Interviewer: The binder covers a largely nonpolar patch of helices and proline-rich loops on a muconolactone isomerase domain-containing protein from Chloroflexota.

The target is MRFLVTSIQTVPPPPEAALGLFDALSAWAKAHKEQGKLEQIWSFAGLQGGGGIANVATLEELDALMAGFPLAPFSHTEVYPLVDLEPSLEQVKQAIRAMMPPS

The starting binder is MTLKQKLVLEMAEEAAKAVKEESPEPSLREVFKEFVKREGLDPESPKVKAIYKQAYRAGMEVWEILKKS

This is the structural model for those sequences.
Amino acid sequence: MRFLVTSIQTVPPPPEAALGLFDALSAWAKAHKEQGKLEQIWSFAGLQGGGGIANVATLEELDALMAGFPLAPFSHTEVYPLVDLEPSLEQVKQAIRAMMPPS
Amino acid sequence: MTLKQKLVLEMAEEAAKAVKEESPEPSLREVFKEFVKREGLDPESPKVKAIYKQAYRAGMEVWEILKKS
């Protein structure tokens, strides 16, 4: 199962802790990339934030991944479940056709 | 700032202060007690409890990071 995960910093950590927190973030990202649980990770240009693609087998695995995210308490995080575009579009089109009035 | 953002900031700052002052532990529960009194909050509210949990984590993360350095 794949999820788009985004995170924007909303509260600055104390400056004296920030370097250690960013080191912990780098280690968290590296470990989960090596496990195949994170496929790609980016920083946002011009924003204090980042995102990535999580690939996990269960929702419990996603929950554990996100619980370990070091900047979580300083950030607003969004998680979006992902499906393949074309099968999803076809289902939406069929549902719309079924709801169209006759005439 | 939202209530959650305010408390996160206060607990993180308390943790940093506690390290600098060489305290045996950060006073995060006291920060919460003063916060709920100042903001007129119900500490038993599920929303307030959720805010506390996140802010407490922020404070403890700052504490642990700084104690290691």

How do they meet?

Designer: Through the binder's first and third helices. All structures and outcomes here are computed, not measured. Each mutant is compared with the template, the best design so far. Edits are always in the binder, and the residues they touch are the target's.

Interviewer: Take V8A with I65L. V8 touches V11 and F74, while I65 meets A17, G20 and L21. What happens to the complex?

Designer: It is predicted to weaken greatly, with no reliable pose. A smaller side chain at 8 or different branching at 65 may spoil the fit.

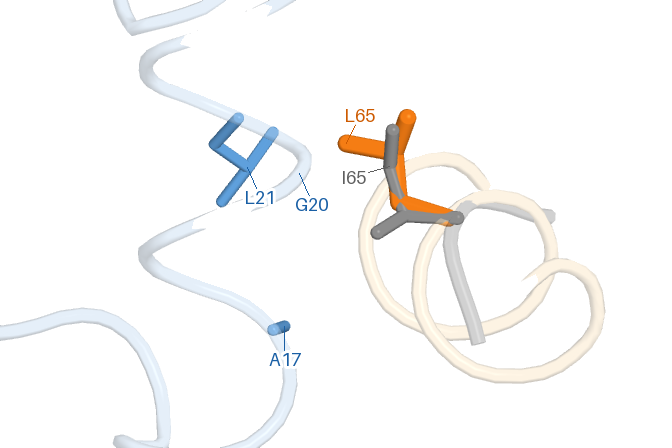
I65L overlaid on the template's pose near target A17, G20 and L21, with the old side chain gray, the new orange and target residues blue. Each close-up shows one of several predicted models, with close polar atoms joined by dashes; a bond that most other predictions lack is treated as absent in the text.

Interviewer: In A12Y with Q54H, A12 rests against P14 and F74, and Q54 hydrogen-bonds to the P73 backbone. Where does this mutant stand?

Designer: Far behind the template in predicted binding, and its placement is uncertain. Tyrosine may crowd the alanine's space, or histidine may miss that bond.

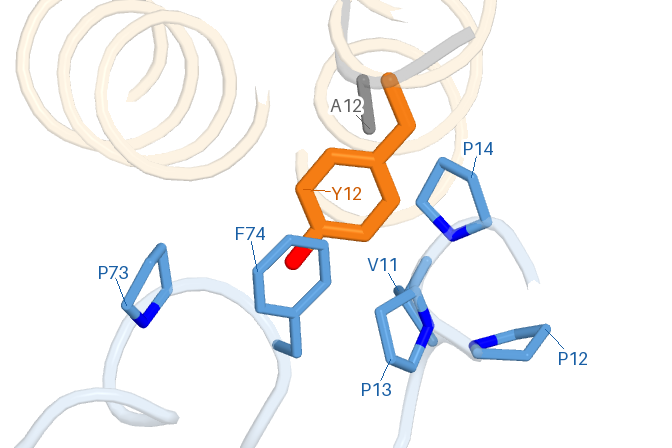
A12Y overlaid on the template's pose near target P14 and F74.

Interviewer: A58 contacts P73 and F74, and E61 contacts P73. Where does A58S with E61N land?

Designer: Far below, by prediction, with no dependable pose. Small polar groups may be poor partners for those nonpolar rings.

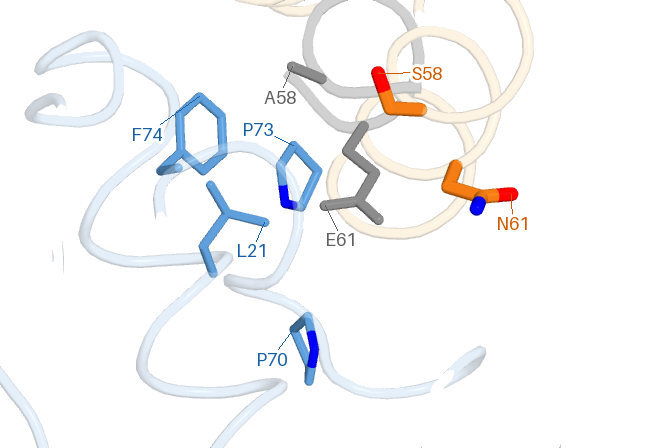
E61N and A58S near target P70, P73 and F74.

Interviewer: What do L9N, E13K and E61R do together? L9 touches V11, E13 grazes P14, and E61 lies against P73.

Designer: They strengthen the modelled complex, and this becomes the template. The pose shifts. N9 hydrogen-bonds to the P12 backbone and touches F74, K13 meets P14 and forms a salt bridge with E16, and R61 hydrogen-bonds to the A67 backbone, which binder R57 releases. Polar anchors and charge pairing plausibly help, but no edit can claim sole credit.

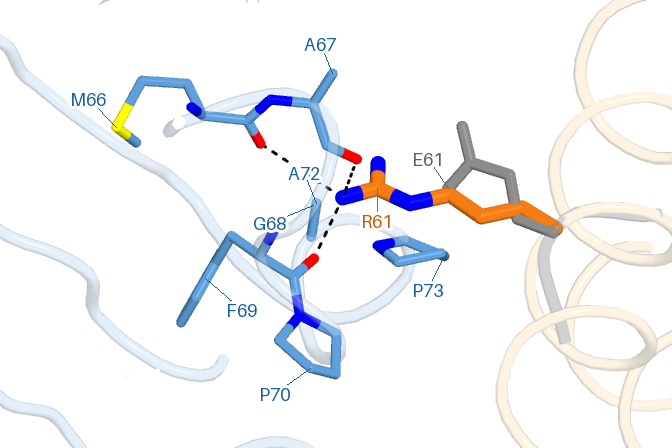
E61R near target A67 and P73, with the old binder overlaid on the new pose.

Interviewer: N9M with A58V replaces that asparagine bonded to P12 and the alanine against P73. How does it compare?

Designer: It is predicted to fall behind. M9 touches V11 instead, and V58 still meets P73. Methionine's side chain cannot donate the hydrogen bond, a likely cost, though valine may contribute.

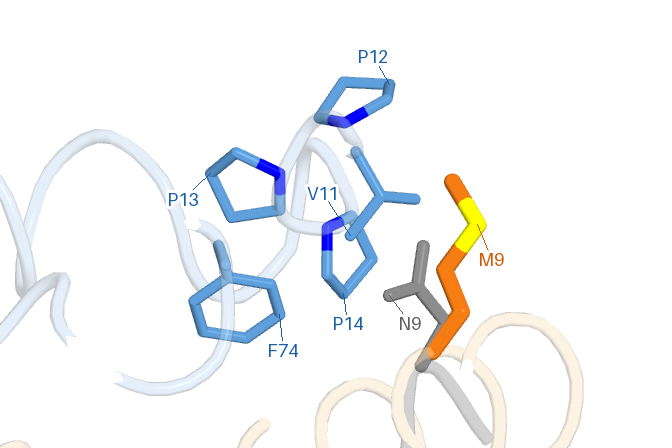
N9M near target V11, P12 and F74.

Interviewer: Binder A16 touches E16 and A17, and L66 touches A17 and G20. Where does A16M with L66M fall?

Designer: Far below the template in the predictions, without a trustworthy pose. Long methionines may fit badly against such a close-lying helix.

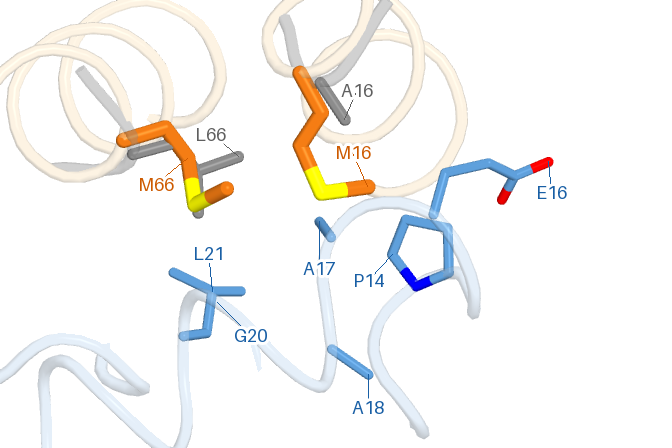
L66M and A16M overlaid on the template's pose near target E16, A17 and G20.

Interviewer: Consider V62L, L66T and S69F. V62 contacts L21 and F74, L66 covers A17 and G20, and S69 brushes G20. What is the effect?

Designer: Much weaker predicted binding, with no settled placement. Added bulk at 62 or 69, or lost nonpolar surface at 66, could be responsible.

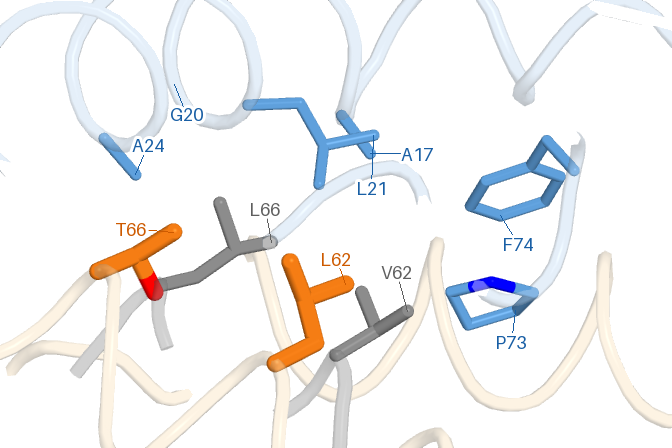
L66T and V62L near target A17, G20, L21 and F74.

Interviewer: R61 bonds to the A67 backbone, and I65 touches L21 and P70. Where does R61I with I65L stand?

Designer: Far behind, as modelled. The pose shifts, with I61 on P73 and L65 on G20 and L21. Arginine's bond is gone, as is N9's bond to P12, suggesting that edits on one helix can unseat the other.

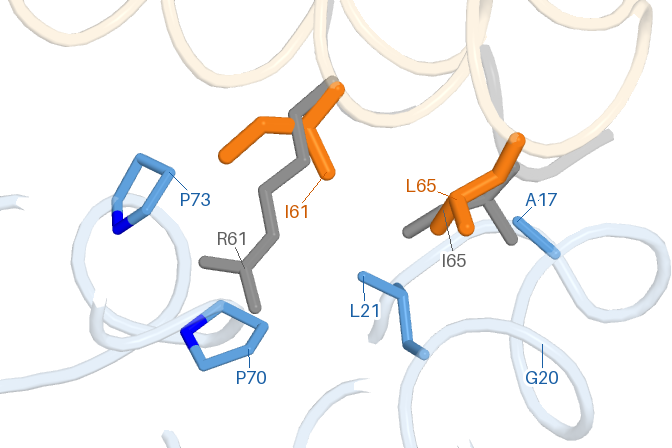
I65L and R61I near target G20, L21 and P73, with the old binder overlaid on the new pose.

Interviewer: And A12V, A16V and V62S? A12 meets P14 and F74, A16 meets E16 and A17, and V62 meets L21 and F74.

Designer: That is predicted to land far below. Both new valines keep the same partners, but S62 only skims L21 and P73, and N9 loses its P12 bond. Serine probably leaves a gap, while the valines may push the helix away.

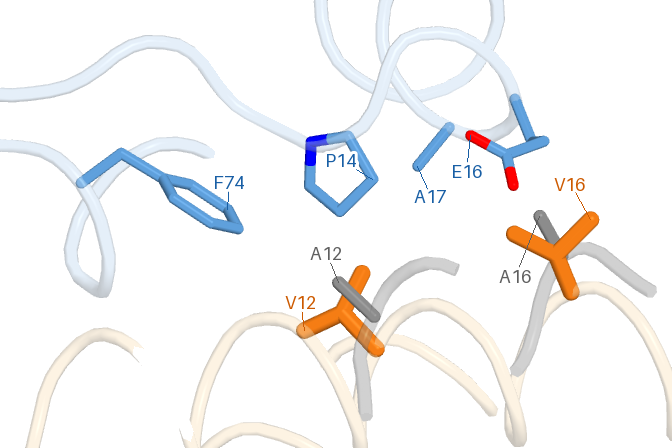
A12V and A16V near target P14, E16, A17 and F74.

Interviewer: M1 touches V11, I65 touches L21 and P70, and S69 grazes G20. What do M1E, I65R and S69D do?

Designer: They sharply weaken the computed complex, leaving its arrangement uncertain. Each brings a charge near nonpolar surface, which is probably costly.

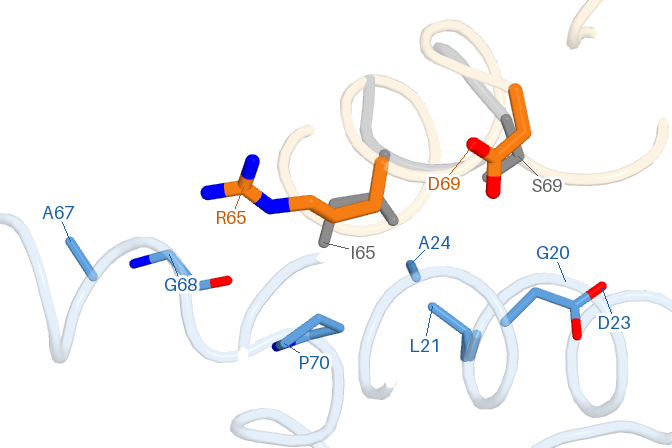
I65R and S69D near target G20, L21 and P70.

Interviewer: How does N9M compare when joined by A16S and S69L? N9 bonds to P12, A16 contacts E16 and A17, and S69 brushes G20.

Designer: Far behind in predicted binding, with no credible pose. Losing asparagine's hydrogen-bonding group may matter again, but the other edits cloud the cause.

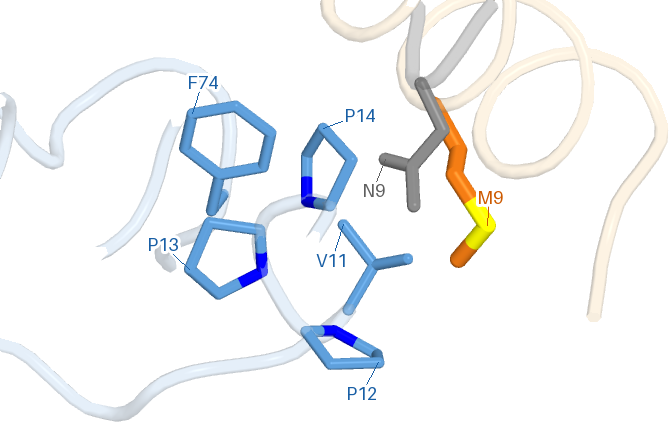
N9M near target P12, P14 and F74.

Interviewer: K13 pairs with E16 and touches P14, A58 meets P73, and L66 meets A17 and G20. Where do K13A, A58V and L66M put the binder?

Designer: Far below, the predictions say. A13 keeps only P14, V58 stays on P73, and M66 keeps only A17. The vanished salt bridge and thinner packing probably both count.

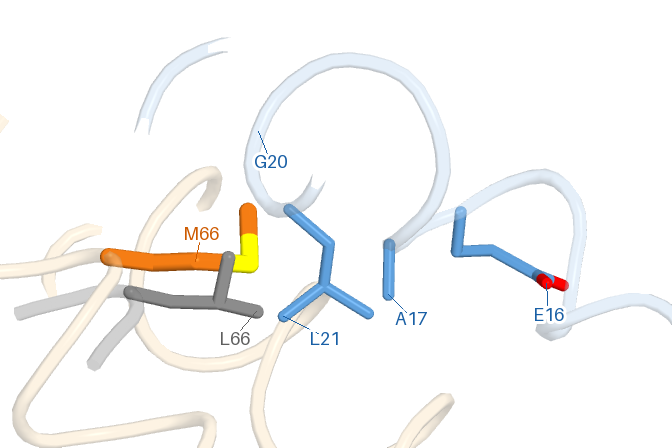
L66M near target A17, G20 and L21.

Interviewer: What about M1Q, V8R and V62A? M1 lies on V11, V8 on F74, and V62 on L21 and F74.

Designer: Binding is expected to weaken greatly, and no clear pose emerges. Charge beside the F74 ring and lost nonpolar bulk are both plausible causes.

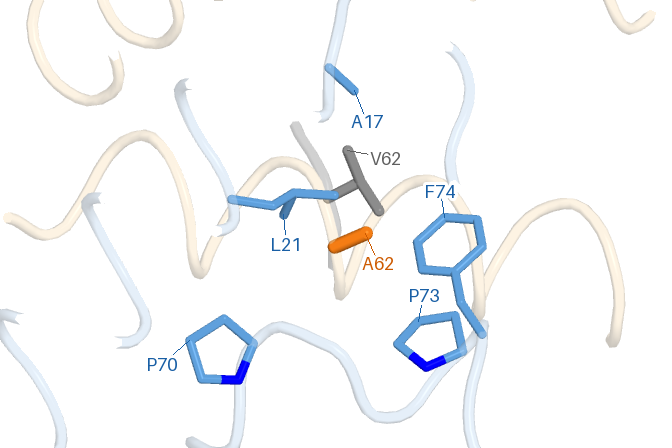
V62A overlaid on the template's pose near target L21 and F74.

Interviewer: A58 touches P73, and R61 bonds to the A67 backbone. Where does A58W with R61F stand?

Designer: Far ahead in predicted binding, so it becomes the template. W58 lies against A72 and P73, and F61 spans G68, P70 and P73. Aromatic faces pack well on prolines, which may outweigh the lost hydrogen bond, though neither edit is tested alone.

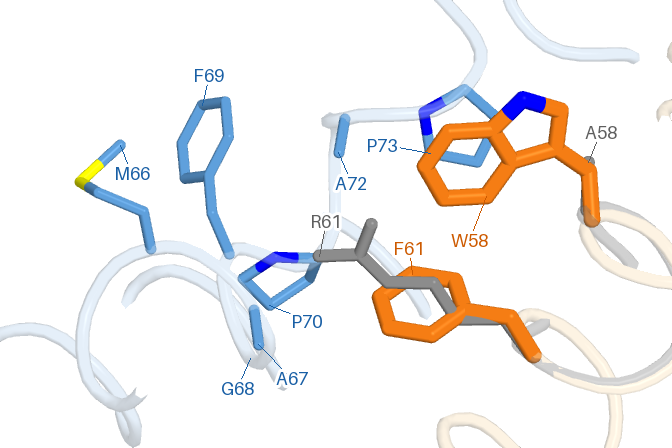
R61F and A58W near target G68, P70, A72 and P73.

Interviewer: A16 contacts E16 and A17, and I65 now contacts L21. Where does A16M with I65T land?

Designer: Far below this template, by prediction. M16 keeps the same partners, T65 trades L21 for P70, and binder L66 loses A17. Poorer coverage of the target helix may explain it.

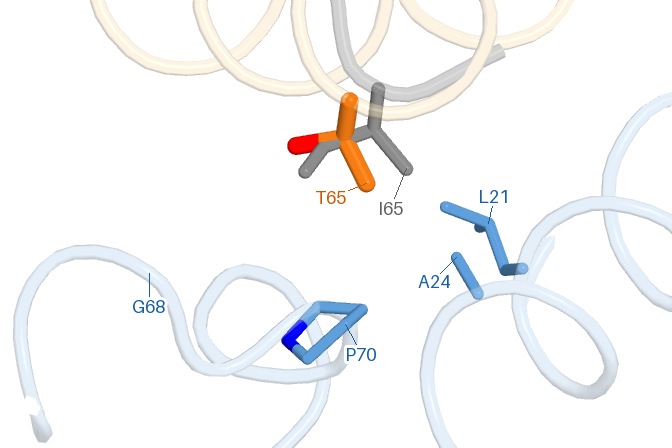
I65T near target L21 and P70.

Interviewer: Take K13E, W58A and F61L. K13 touches P14 and E16, and the two aromatics cover the loop around P73. What happens?

Designer: The modelled complex weakens greatly and the pose shifts. E13 hardly reaches P14, A58 meets P73 and F74, L61 meets L21, P70 and P73, and N9 loses its P12 bond. Removing the rings probably hurts, and glutamate may repel target E16.

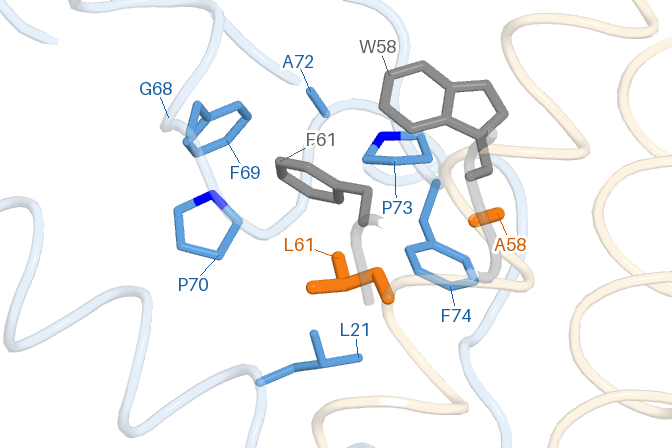
F61L and W58A near target L21, P70, P73 and F74.

Interviewer: L66 covers A17, G20 and L21, while S69 skims G20 and A24. How does L66T with S69D compare?

Designer: It is predicted to trail far behind, with no convincing pose. Threonine offers less nonpolar surface, and aspartate may be unwelcome near target D23.

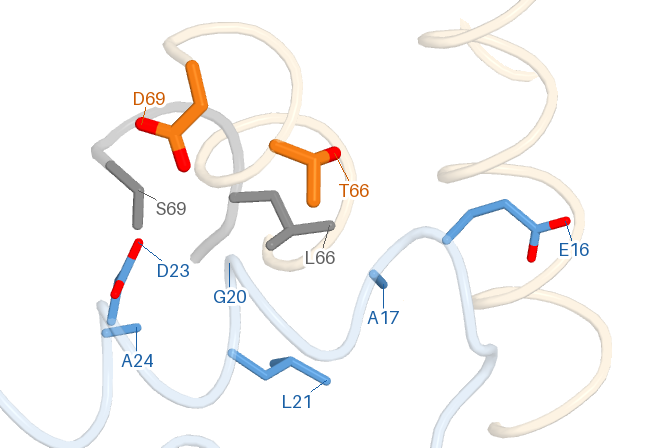
L66T and S69D near target G20, L21, D23 and A24.

Interviewer: Which design is best overall?

Designer: The one carrying L9N, E13K, A58W and F61 in place of the original glutamate. It has a confidently modelled interface and is predicted to bind far better than the start.

Its sequence is MTLKQKLVNEMAKEAAKAVKEESPEPSLREVFKEFVKREGLDPESPKVKAIYKQAYRWGMFVWEILKKS

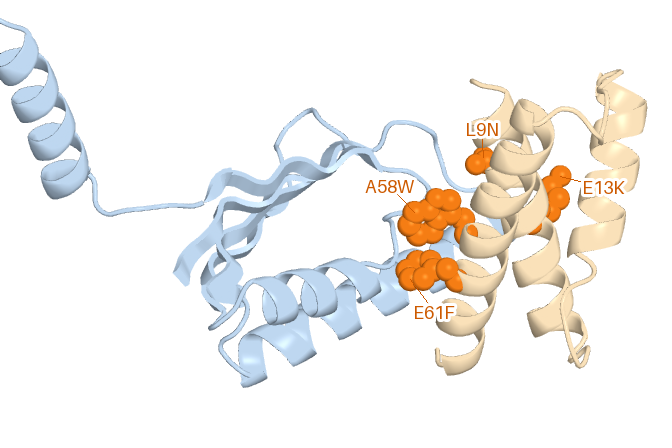
The whole final complex, with the target pale blue, the binder pale orange and side chains that differ from the start as orange spheres.

Interviewer: What does this target want from a binder?

Designer: The predictions favor aromatics at binder positions 58 and 61 over the target's P70 and P73, asparagine at 9 bonding to the P12 backbone, and lysine at 13 beside E16. They favor small alanines at 12 and 16, with nonpolar V62, I65 and L66 covering F74 and the helix from A17 to L21. They argue against extra bulk at 12 and 16, polar replacements at 62, 65 and 66, and acids at 13 or 69. Even conservative swaps like I65L appear only in mutants that fare poorly, but since edits always come in groups, each single-position preference is an inference.